# Substitutions in an antibody Fv against a cupin type-2 domain-containing protein from *Cloacibacillus porcorum*

The surface covered by the antibody in the models was mostly polar: neighbouring strands carrying acidic, basic and amide side chains, with a few greasy or aromatic residues between them and loops at the edge. Both the structures and the changes in binding reported here are a computational model's predictions; nothing was observed in an experiment.

Target: MKYFYHEDEVDSWRDYTGIPEIFAEDKGRFKVLSDPDSPDLFFGIYELDPGEKHVLHHHKDAAEWYYFIEGTALVRVDDQEQQCGPGTAIYMPVNAKHSIYNNGDKTIRVFWGYNKLRTYDSFVWDDEKVAKIWERVKPKGDKLAGQE

Starting design, heavy and light variable domains: VH: DVQLQESGPSLVKPSQTLSLTCSVTGDTSKYYAWSWIRKFPGNRLEYMGYVYDDGTTYYNPSLKSRISITRDTSKNQYYLDLNSVTTEDTATYYCANHNLDYWGQGTLVTVSA VL: DIVLTQSPATLSVTPGNSVSLSCRASQSVNSFLHWYQQKSHESPRLLIKAASESVSGIPSRFSGSGSGTDFTLSINSVETEDFGMYFCQQNLTTPYTFGGGTKLEIK

Modelled complex:
């Protein structure tokens, strides 16, 4: 079990699914800063460039948080929407629909995490276009997103 | 950059539906949501609502359930319907991108018997 | 709803002098407060975004300051083309709201 992480120790950024057709429609990159063998927590640093969005989705079995470190973006959680910037914390309960749209002119940096390990079954896309692509291309089985 | 232009009737009778079209040109690839705003006589601005290209909407509660905002992204057109108008809905109507960086020229709609 | 109160309602100034316009929010909007200029028969024009960020194509004589609830738009050495209406706008949360405006006019 590794307890201490620094983001510079992670050599490369990953997209959420590793699937090019999804990345064409759903942007953003992350570094995992939690132990891959952790039984409960999965967290790291997320970046999203200007004009890009992480489209509407929810997680069936995990609650999620964001804490903004840098930049500003428009965040939706269910029926609420707010501009978020450094110092803002966001809580997404299990099944809460959420999205991020970087409507600013700087890359955002966000500490994110889940209170549970992700599986492909926990991804539920609420964006209709991405949901259709996902049903066609999603991996079969319980592999975690970005763990190939 | 994008350019926006409102179109529709300039005169609407009370109790009718005010219907406007926003036509967007230019590079829309970075813009995912579009807003309607109105300016009343006396310089009061009111944010009316938005529509995302995915169809998600927000409507100002002040308009109750009279407002509907829809889109046709294949035409880059966004539509405002305001039902059951009264003379108090007389205003200049603008469309804009969600951040309100780019505005149309505005269209004056007069509600009069 | 977040109420934005602008003061003064009207500001008369001789060209060449500097002015400050105030916008006060009824609750914190962090830095999500924007300034617009609207001249007669024109659409609103964004001058300052996020309280103090410059906008491409806007003269450097326009600057903004403040955070939370108290915001200021400053115009150094006012020019004759600057006369018109000025609005603040918050987009922290819906409904997005505008201030009542300040009319800048020639003294």
């Amino acid at each position: 079990m590794k307890y201490f992480y620094h983001e510079d120790e992670v050599d490369s950024w990953r997209d959420y699914t590793g699937i090019p057709e999804i990345f064409a429609e759903d942007k953003g990159r992350f570094k995992v800063l939690s132990d891959p063998d952790s039984p409960d927590l999965f967290f790291g640093i997320y970046e999203l460039d200007p004009g890009e969005k992480h489209v509407l989705h929810h997680h069936k079995d995990a609650a999620e948080w964001y804490y903004f470190i840098e930049g500003t973006a428009l965040v939706r959680v269910d029926d609420q929407e707010q501009q978020c910037g450094p110092g803002t914390a966001i809580y997404m309960p299990v099944n809460a629909k959420h999205s991020i749209y970087n409507n600013g002119d700087k890359t955002i940096r966000v500490f994110w995490g889940y209170n549970k390990l992700r599986t492909y079954d926990s991804f539920v896309w609420d964006d209709e276009k991405v949901a259709k692509i996902w049903e066609r291309v999603k991996p079969k089985g319980d592999k975690l997103a970005g763990q190939e | 950059d994008v350019q926006l232009q409102e179109s529709g009737p300039s005169l609407v009778k009370p109790s009718q539906t005010l219907s406007l079209t926003c036509s967007v040109t230019g590079d829309t690839s970075k813009y995912y949501a579009w807003s309607w705003i109105r300016k009343f006589p006396g310089n009061r601005l009111e944010y009316m609502g938005y529509v995302y290209d995915d169809g998600t909407t927000y409507y100002n509660p002040s308009l109750k359930s009279r407002i509907s905002i829809t889109r046709d992204t294949s035409k880059n057109q966004y539509y405002l319907d305001l039902n059951s108008v009264t003379t108090e809905d007389t205003a200049t109507y603008y469309c804009a991108n969600h951040n309100l960086d780019y505005w149309g020229q505005g269209t004056l709609v007069t509600v009069s018997a | 709803d977040i109420v934005l109160t602008q003061s003064p309602a009207t500001l008369s100034v001789t060209p060449g002098n500097s002015v400050s316009l105030s916008c006060r929010a009824s609750q914190s909007v962090n830095s999500f407060l924007h300034w617009y200029q609207q001249k007669s028969h024109e659409s609103p024009r964004l001058l300052i975004k996020a309280a103090s960020e410059s906008v491409s194509g806007i003269p450097s004589r326009f600057s903004g300051s403040g955070s939370g609830t108290d915001f200021t738009l400053s115009i150094n050495s006012v020019e004759t083309e600057d006369f018109g209406m000025y609005f603040c706008q918050q987009n922290l949360t819906t409904p997005y709201t505008f201030g009542g405006g300040t009319k800048l006019e020639i003294k």

On the target, the strands contributed Gly51, Lys53, Leu74, Arg76, Glu81, Gln82, Gln83, Cys84, Thr88 and Tyr101, and the loops Pro50, Leu56, Thr72, Gly85, Asn103 and Asp105. Binder residues carry the prefix H: or L: and are numbered sequentially along each chain. The starting design served as the first template, although the model could not place it on the target with confidence.

## H: tyrosine 52 to glutamate

The predicted binding call for H:Tyr52, in CDR-H2, to glutamate was a loss, and the template was kept. The substitution replaced a large aromatic side chain with a smaller, negatively charged one. Neither version was placed reliably, so no contact could explain the result.

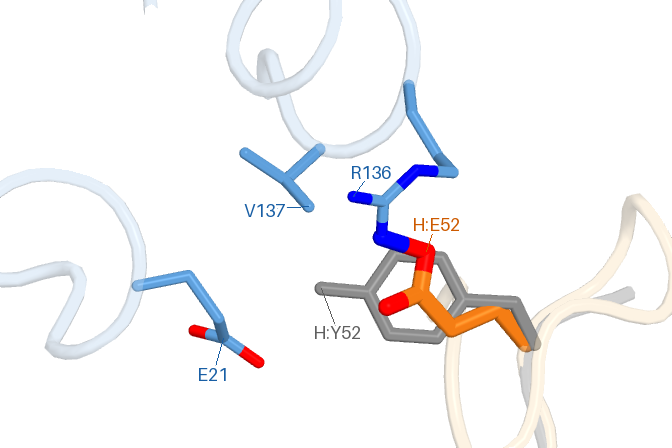
H: tyrosine 52 to glutamate, with the old side chain gray, the new one orange and target residues Glu21, Arg136 and Val137 blue; the old binder is laid onto the new pose. These views use one predicted model apiece and draw its polar contacts as dashes; the text counts only contacts that most of the models share.

## L: phenylalanine 32 to leucine

Once L:Phe32, in CDR-L1, became leucine, the predicted interaction with the target was undermined, and the template again stood. Leucine is greasy like phenylalanine but lacks the flat aromatic ring. That loss may have mattered, though without a trustworthy pose before or after, the contacts could not confirm it.

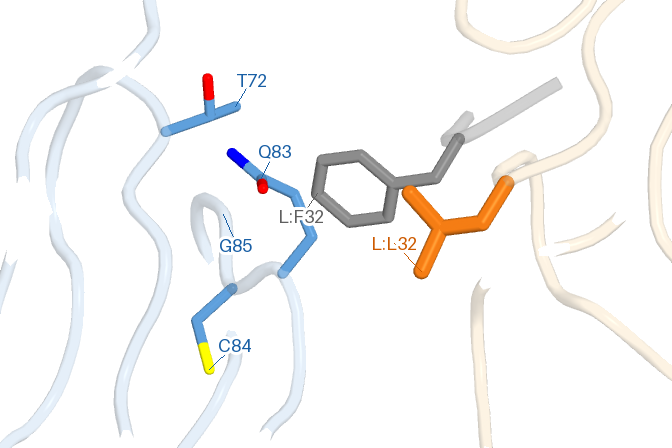
L: phenylalanine 32 to leucine, with target residues Thr72, Gln83, Cys84 and Gly85.

## H: tyrosine 50 to glycine, H: aspartate 54 to asparagine, L: phenylalanine 32 to tyrosine

What this triple variant did to predicted binding, relative to the template, was reduce it; none of the three substitutions was carried forward. In CDR-H2, one removed an entire aromatic side chain and another removed a negative charge, while the CDR-L1 change added a hydroxyl to a ring. The interface remained unresolved, and the loss could not be assigned to any one of them.

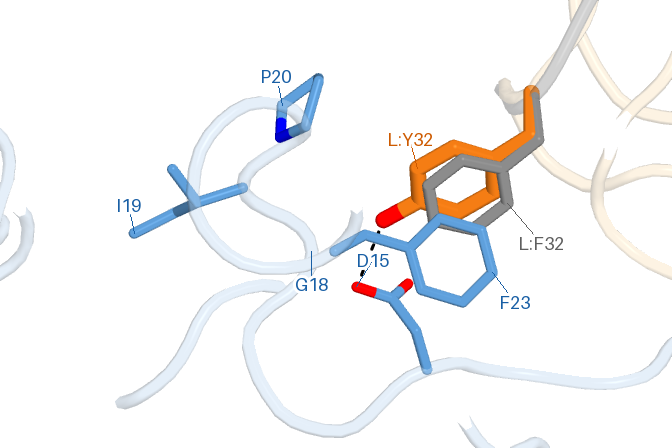
L: phenylalanine 32 to tyrosine, with target residues Asp15, Gly18, Ile19, Pro20 and Phe23; the old binder is laid onto the new pose.

## H: lysine 30 to arginine

The substitution of H:Lys30, in CDR-H1, with arginine helped predicted binding to the target, and by a large margin. The variant became the new template. Positive charge was retained on a bulkier side chain, which made only slight contact with target Gly51. So small a contact did not account for so large a gain.

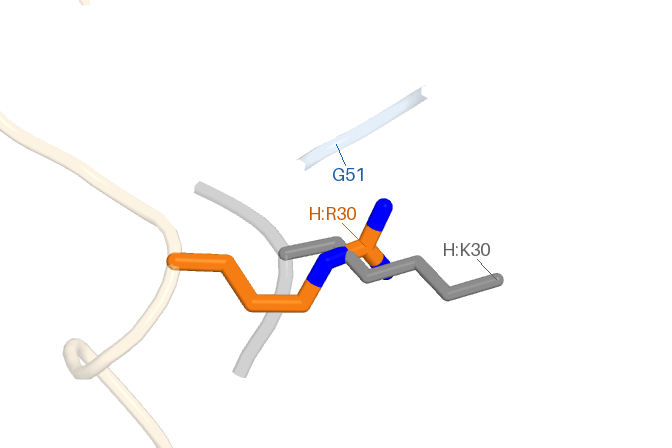
H: lysine 30 to arginine, with target residue Gly51.

## H: histidine 98 to phenylalanine

The predicted binding call for H:His98, in CDR-H3, to phenylalanine was a heavy loss, and the template was retained. The histidine had hydrogen-bonded to target Glu81 and packed against it. With phenylalanine, the model no longer found a dependable pose. A likely reason is that phenylalanine keeps an aromatic ring but cannot form a side-chain hydrogen bond to the acid.

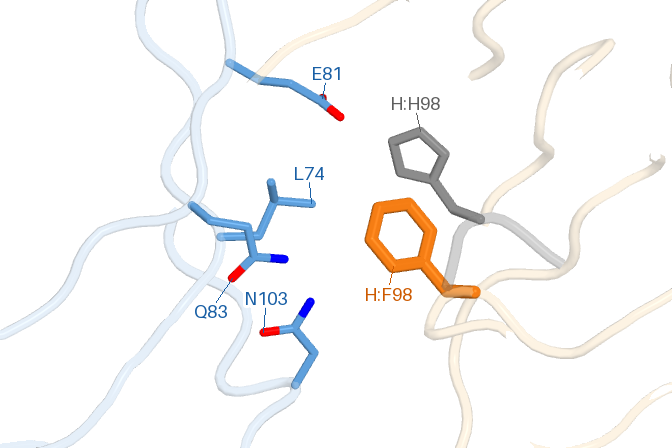
H: histidine 98 to phenylalanine, with target residues Leu74, Glu81, Gln83 and Asn103.

## L: threonine 93 to lysine

Once L:Thr93, in CDR-L3, became lysine, the predicted interaction was undermined, so the template did not change. Threonine had only grazed target Glu81, and lysine did the same. Opposite charges might have been expected to help here, but no firm contact formed, and the modelled contacts left the loss unexplained.

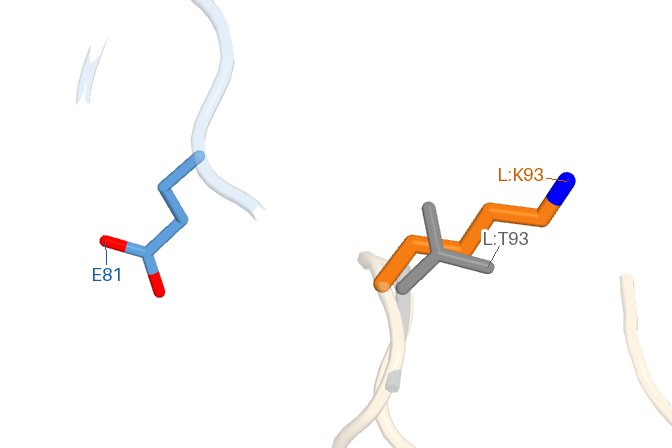
L: threonine 93 to lysine, with target residue Glu81.

## H: tyrosine 32 to phenylalanine

What the H:Tyr32 to phenylalanine variant did to predicted binding was essentially nothing, and the template was not replaced. This CDR-H1 tyrosine had packed against target Leu74 and Tyr101. Phenylalanine kept both contacts and added Asn103, which suggests that the ring mattered more than the hydroxyl. Elsewhere, H:His98 gained packing on Leu74 and H:Asn99 a hydrogen bond to the backbone of Asn103, while L:Asn91 lost its packing on Gln83 and H:Asp54 came near the like-charged target Asp127.

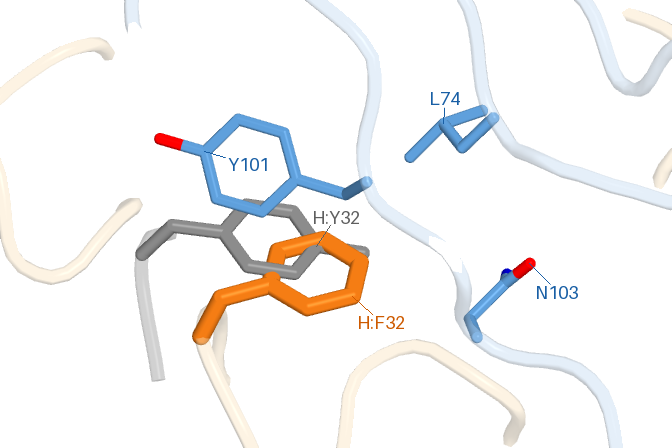
H: tyrosine 32 to phenylalanine, with target residues Leu74, Tyr101 and Asn103.

## L: leucine 92 to histidine

The substitution of L:Leu92, in CDR-L3, with histidine hurt predicted binding badly, and the template was kept. Locally little changed: both side chains packed on target Gln82, and the backbone hydrogen bond with Gln83 persisted. The differences lay in the heavy chain. H:Asp54 exchanged its salt bridge with Arg76 for one with Lys53, H:Tyr32 moved from Leu74 to Lys53, and H:Tyr52 lost its packing on Arg76. The penalty may reflect this rearrangement, but the histidine's own contacts did not explain it.

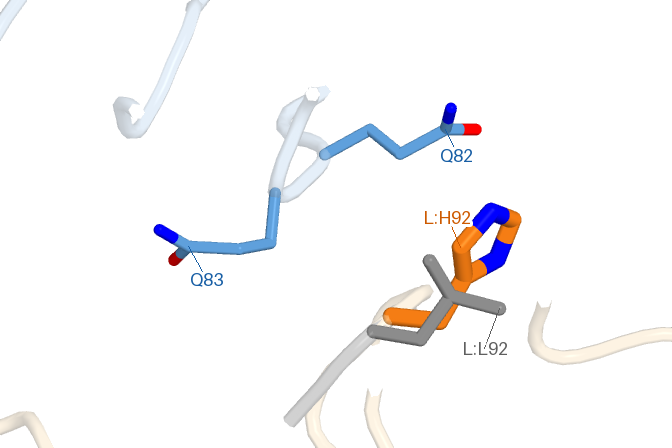
L: leucine 92 to histidine, with target residues Gln82 and Gln83.

## L: asparagine 91 to glutamate

The predicted binding call for L:Asn91, in CDR-L3, to glutamate was a large loss, leaving the template in place. Asparagine had packed against target Gln83; the glutamate variant had no reliable pose. One plausible reason is that the substitution brought a negative charge to a region already containing the target's Glu81.

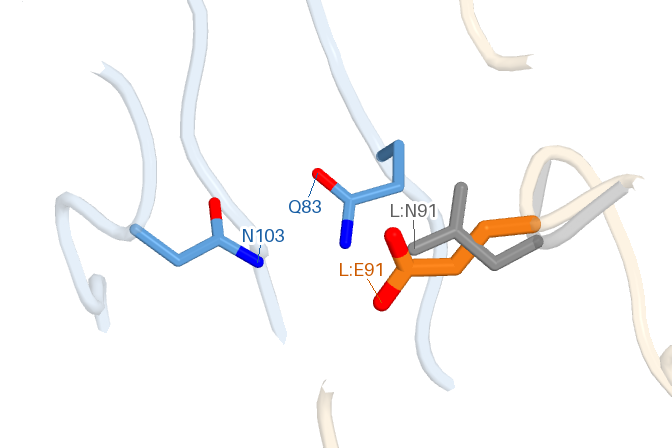
L: asparagine 91 to glutamate, with target residues Gln83 and Asn103; the variant is laid onto the earlier design's pose.

## H: histidine 98 to lysine

Once H:His98 became lysine, the predicted interaction was severely undermined, and the template was unchanged. The hydrogen bond and packing on target Glu81 disappeared along with a confident pose. Lysine could in principle pair with the acid, but it has no aromatic ring. Positive charge alone therefore appeared to be an inadequate substitute for histidine.

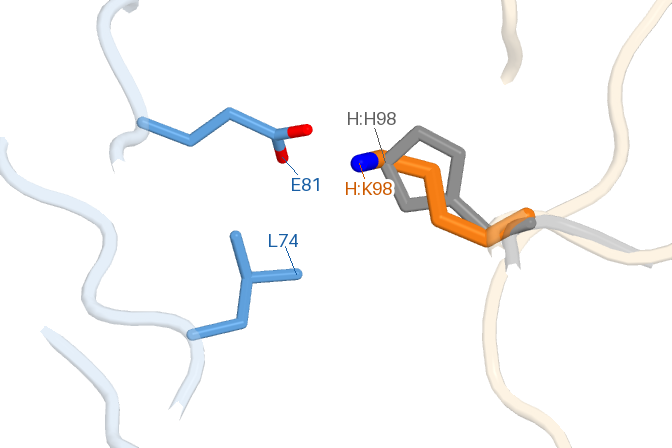
H: histidine 98 to lysine, with target residues Leu74 and Glu81; the variant is laid onto the earlier design's pose.

## L: leucine 92 to tyrosine, L: threonine 93 to lysine, L: threonine 94 to proline

What this CDR-L3 triple variant did to predicted binding was improve it, and it became the new template. L:Tyr92 kept leucine's packing on target Gln82 and its backbone hydrogen bond with Gln83, and added a hydrogen bond to Gln82. L:Lys93 lightly touched Glu81 and Gln82, while L:Pro94 packed on Glu81, where threonine had made no lasting contact. Tyrosine's combination of ring and hydroxyl may suit the amide of Gln82, but the gain belonged to the set. Lysine 93 alone had been predicted to bind worse on the earlier template.

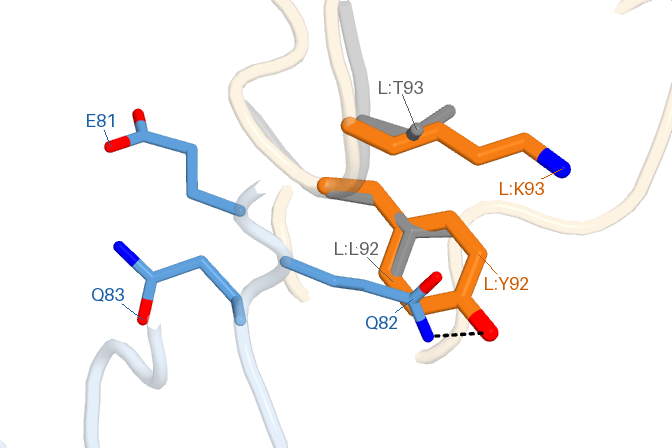
L: leucine 92 to tyrosine and L: threonine 93 to lysine, with target residues Glu81, Gln82 and Gln83.

## L: asparagine 30 to glutamine

The substitution of L:Asn30, in CDR-L1, with glutamine helped predicted binding, and this variant became the template. Asparagine had made no steady contact; glutamine lightly touched target Thr88. The longer side chain, with the same amide group, probably allowed that reach, although the contact was too slight to explain the gain fully.

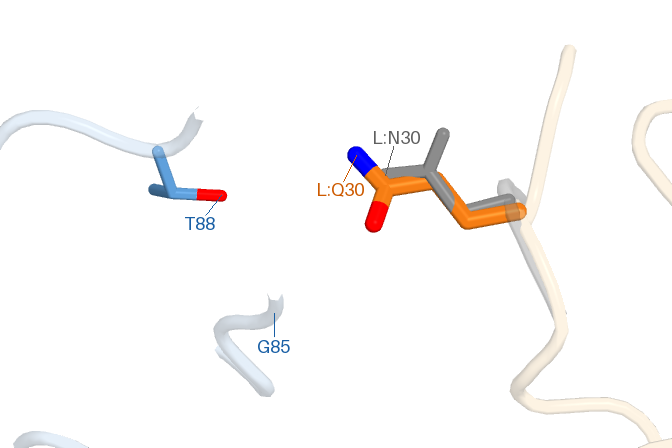
L: asparagine 30 to glutamine, with target residues Gly85 and Thr88.

## H: tyrosine 50 to tryptophan, H: threonine 56 to aspartate, L: phenylalanine 32 to serine

The predicted binding call for this triple variant was a large loss, and the template was retained. Before the change, H:Tyr50 hydrogen-bonded to and packed on target Glu81, H:Thr56 did likewise with Arg76, and L:Phe32 packed on Thr72, Gln83 and Cys84. Afterwards no confident pose remained. Serine is too small to replace phenylalanine's packing, which may have contributed, but the three effects could not be separated.

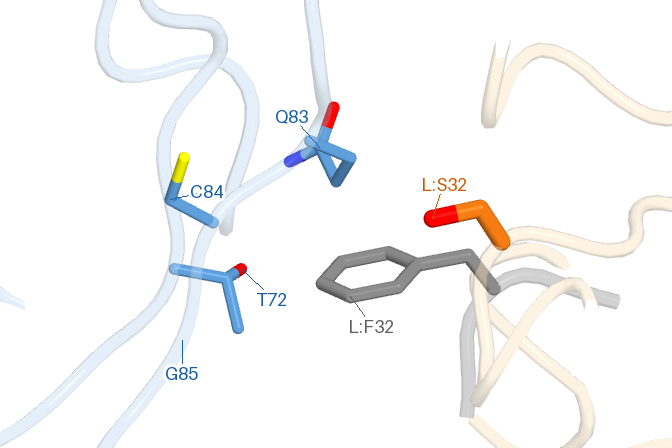
L: phenylalanine 32 to serine, with target residues Thr72, Gln83, Cys84 and Gly85.

## H: tyrosine 52 to arginine

Once H:Tyr52 became arginine, the predicted interaction was undermined, and the template stood. Tyrosine had packed on target Arg76 and Tyr101 and hydrogen-bonded to Glu81. Arginine formed a salt bridge with Glu81 but lost the packing, and the contacts of H:Asp54 and H:Thr56 with Arg76 vanished too. Placing a positive charge near Arg76 probably offset the benefit of pairing with Glu81.

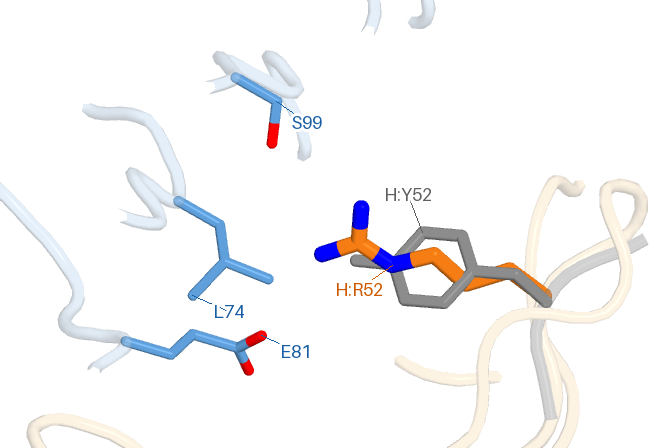
H: tyrosine 52 to arginine, with target residues Leu74, Glu81 and Ser99; the old binder is laid onto the new pose.

## The best design and what the target favors

The best design was the template carrying H:Arg30, L:Gln30, L:Tyr92, L:Lys93 and L:Pro94. It was predicted to bind far better than the starting design, with a confident modelled interface.

Final design, heavy and light variable domains: VH: DVQLQESGPSLVKPSQTLSLTCSVTGDTSRYYAWSWIRKFPGNRLEYMGYVYDDGTTYYNPSLKSRISITRDTSKNQYYLDLNSVTTEDTATYYCANHNLDYWGQGTLVTVSA VL: DIVLTQSPATLSVTPGNSVSLSCRASQSVQSFLHWYQQKSHESPRLLIKAASESVSGIPSRFSGSGSGTDFTLSINSVETEDFGMYFCQQNYKPPYTFGGGTKLEIK

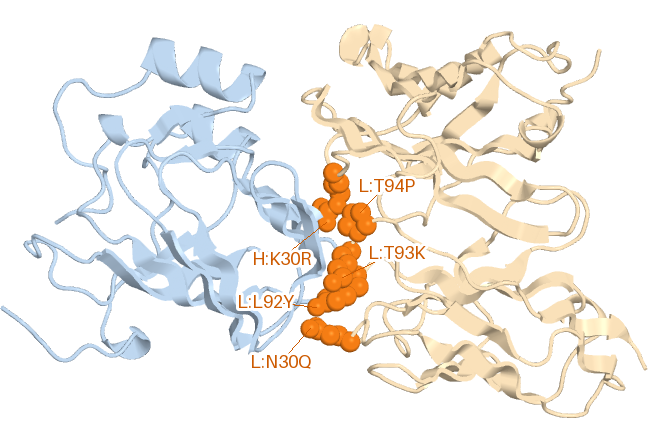
The whole final complex, with the target pale blue, the binder pale orange and the side chains that differ from the start shown as orange spheres.

The predictions favored a binder that surrounds target Glu81 with tyrosine and histidine side chains able to hydrogen-bond to it. H:Tyr50, H:Tyr52, H:His98 and L:Tyr96 filled that role. Neither phenylalanine nor lysine could replace the histidine, and both glutamate and arginine were worse than tyrosine at H:52. Target Arg76 was met by acidic H:Asp54, hydroxyl-bearing H:Thr56 and the ring of H:Tyr52.

Position H:32 called for an aromatic ring against Leu74 and Tyr101, with or without a hydroxyl. At L:32, phenylalanine packed on Thr72, Gln83 and Cys84. Leucine alone was predicted to be worse there, while the tyrosine and serine results came only from combinations. Along Gln82 and Gln83, the models favored tyrosine at L:92, within its triple, and neutral asparagine over glutamate at L:91. Histidine at L:92 was best avoided.

At the edges, arginine at H:30 and glutamine at L:30 were favored, for reasons their contacts only partly showed. Lysine at L:93 was supported only alongside its two partners. One untested concern remained: L:Glu53 sat close to the like-charged target Asp105.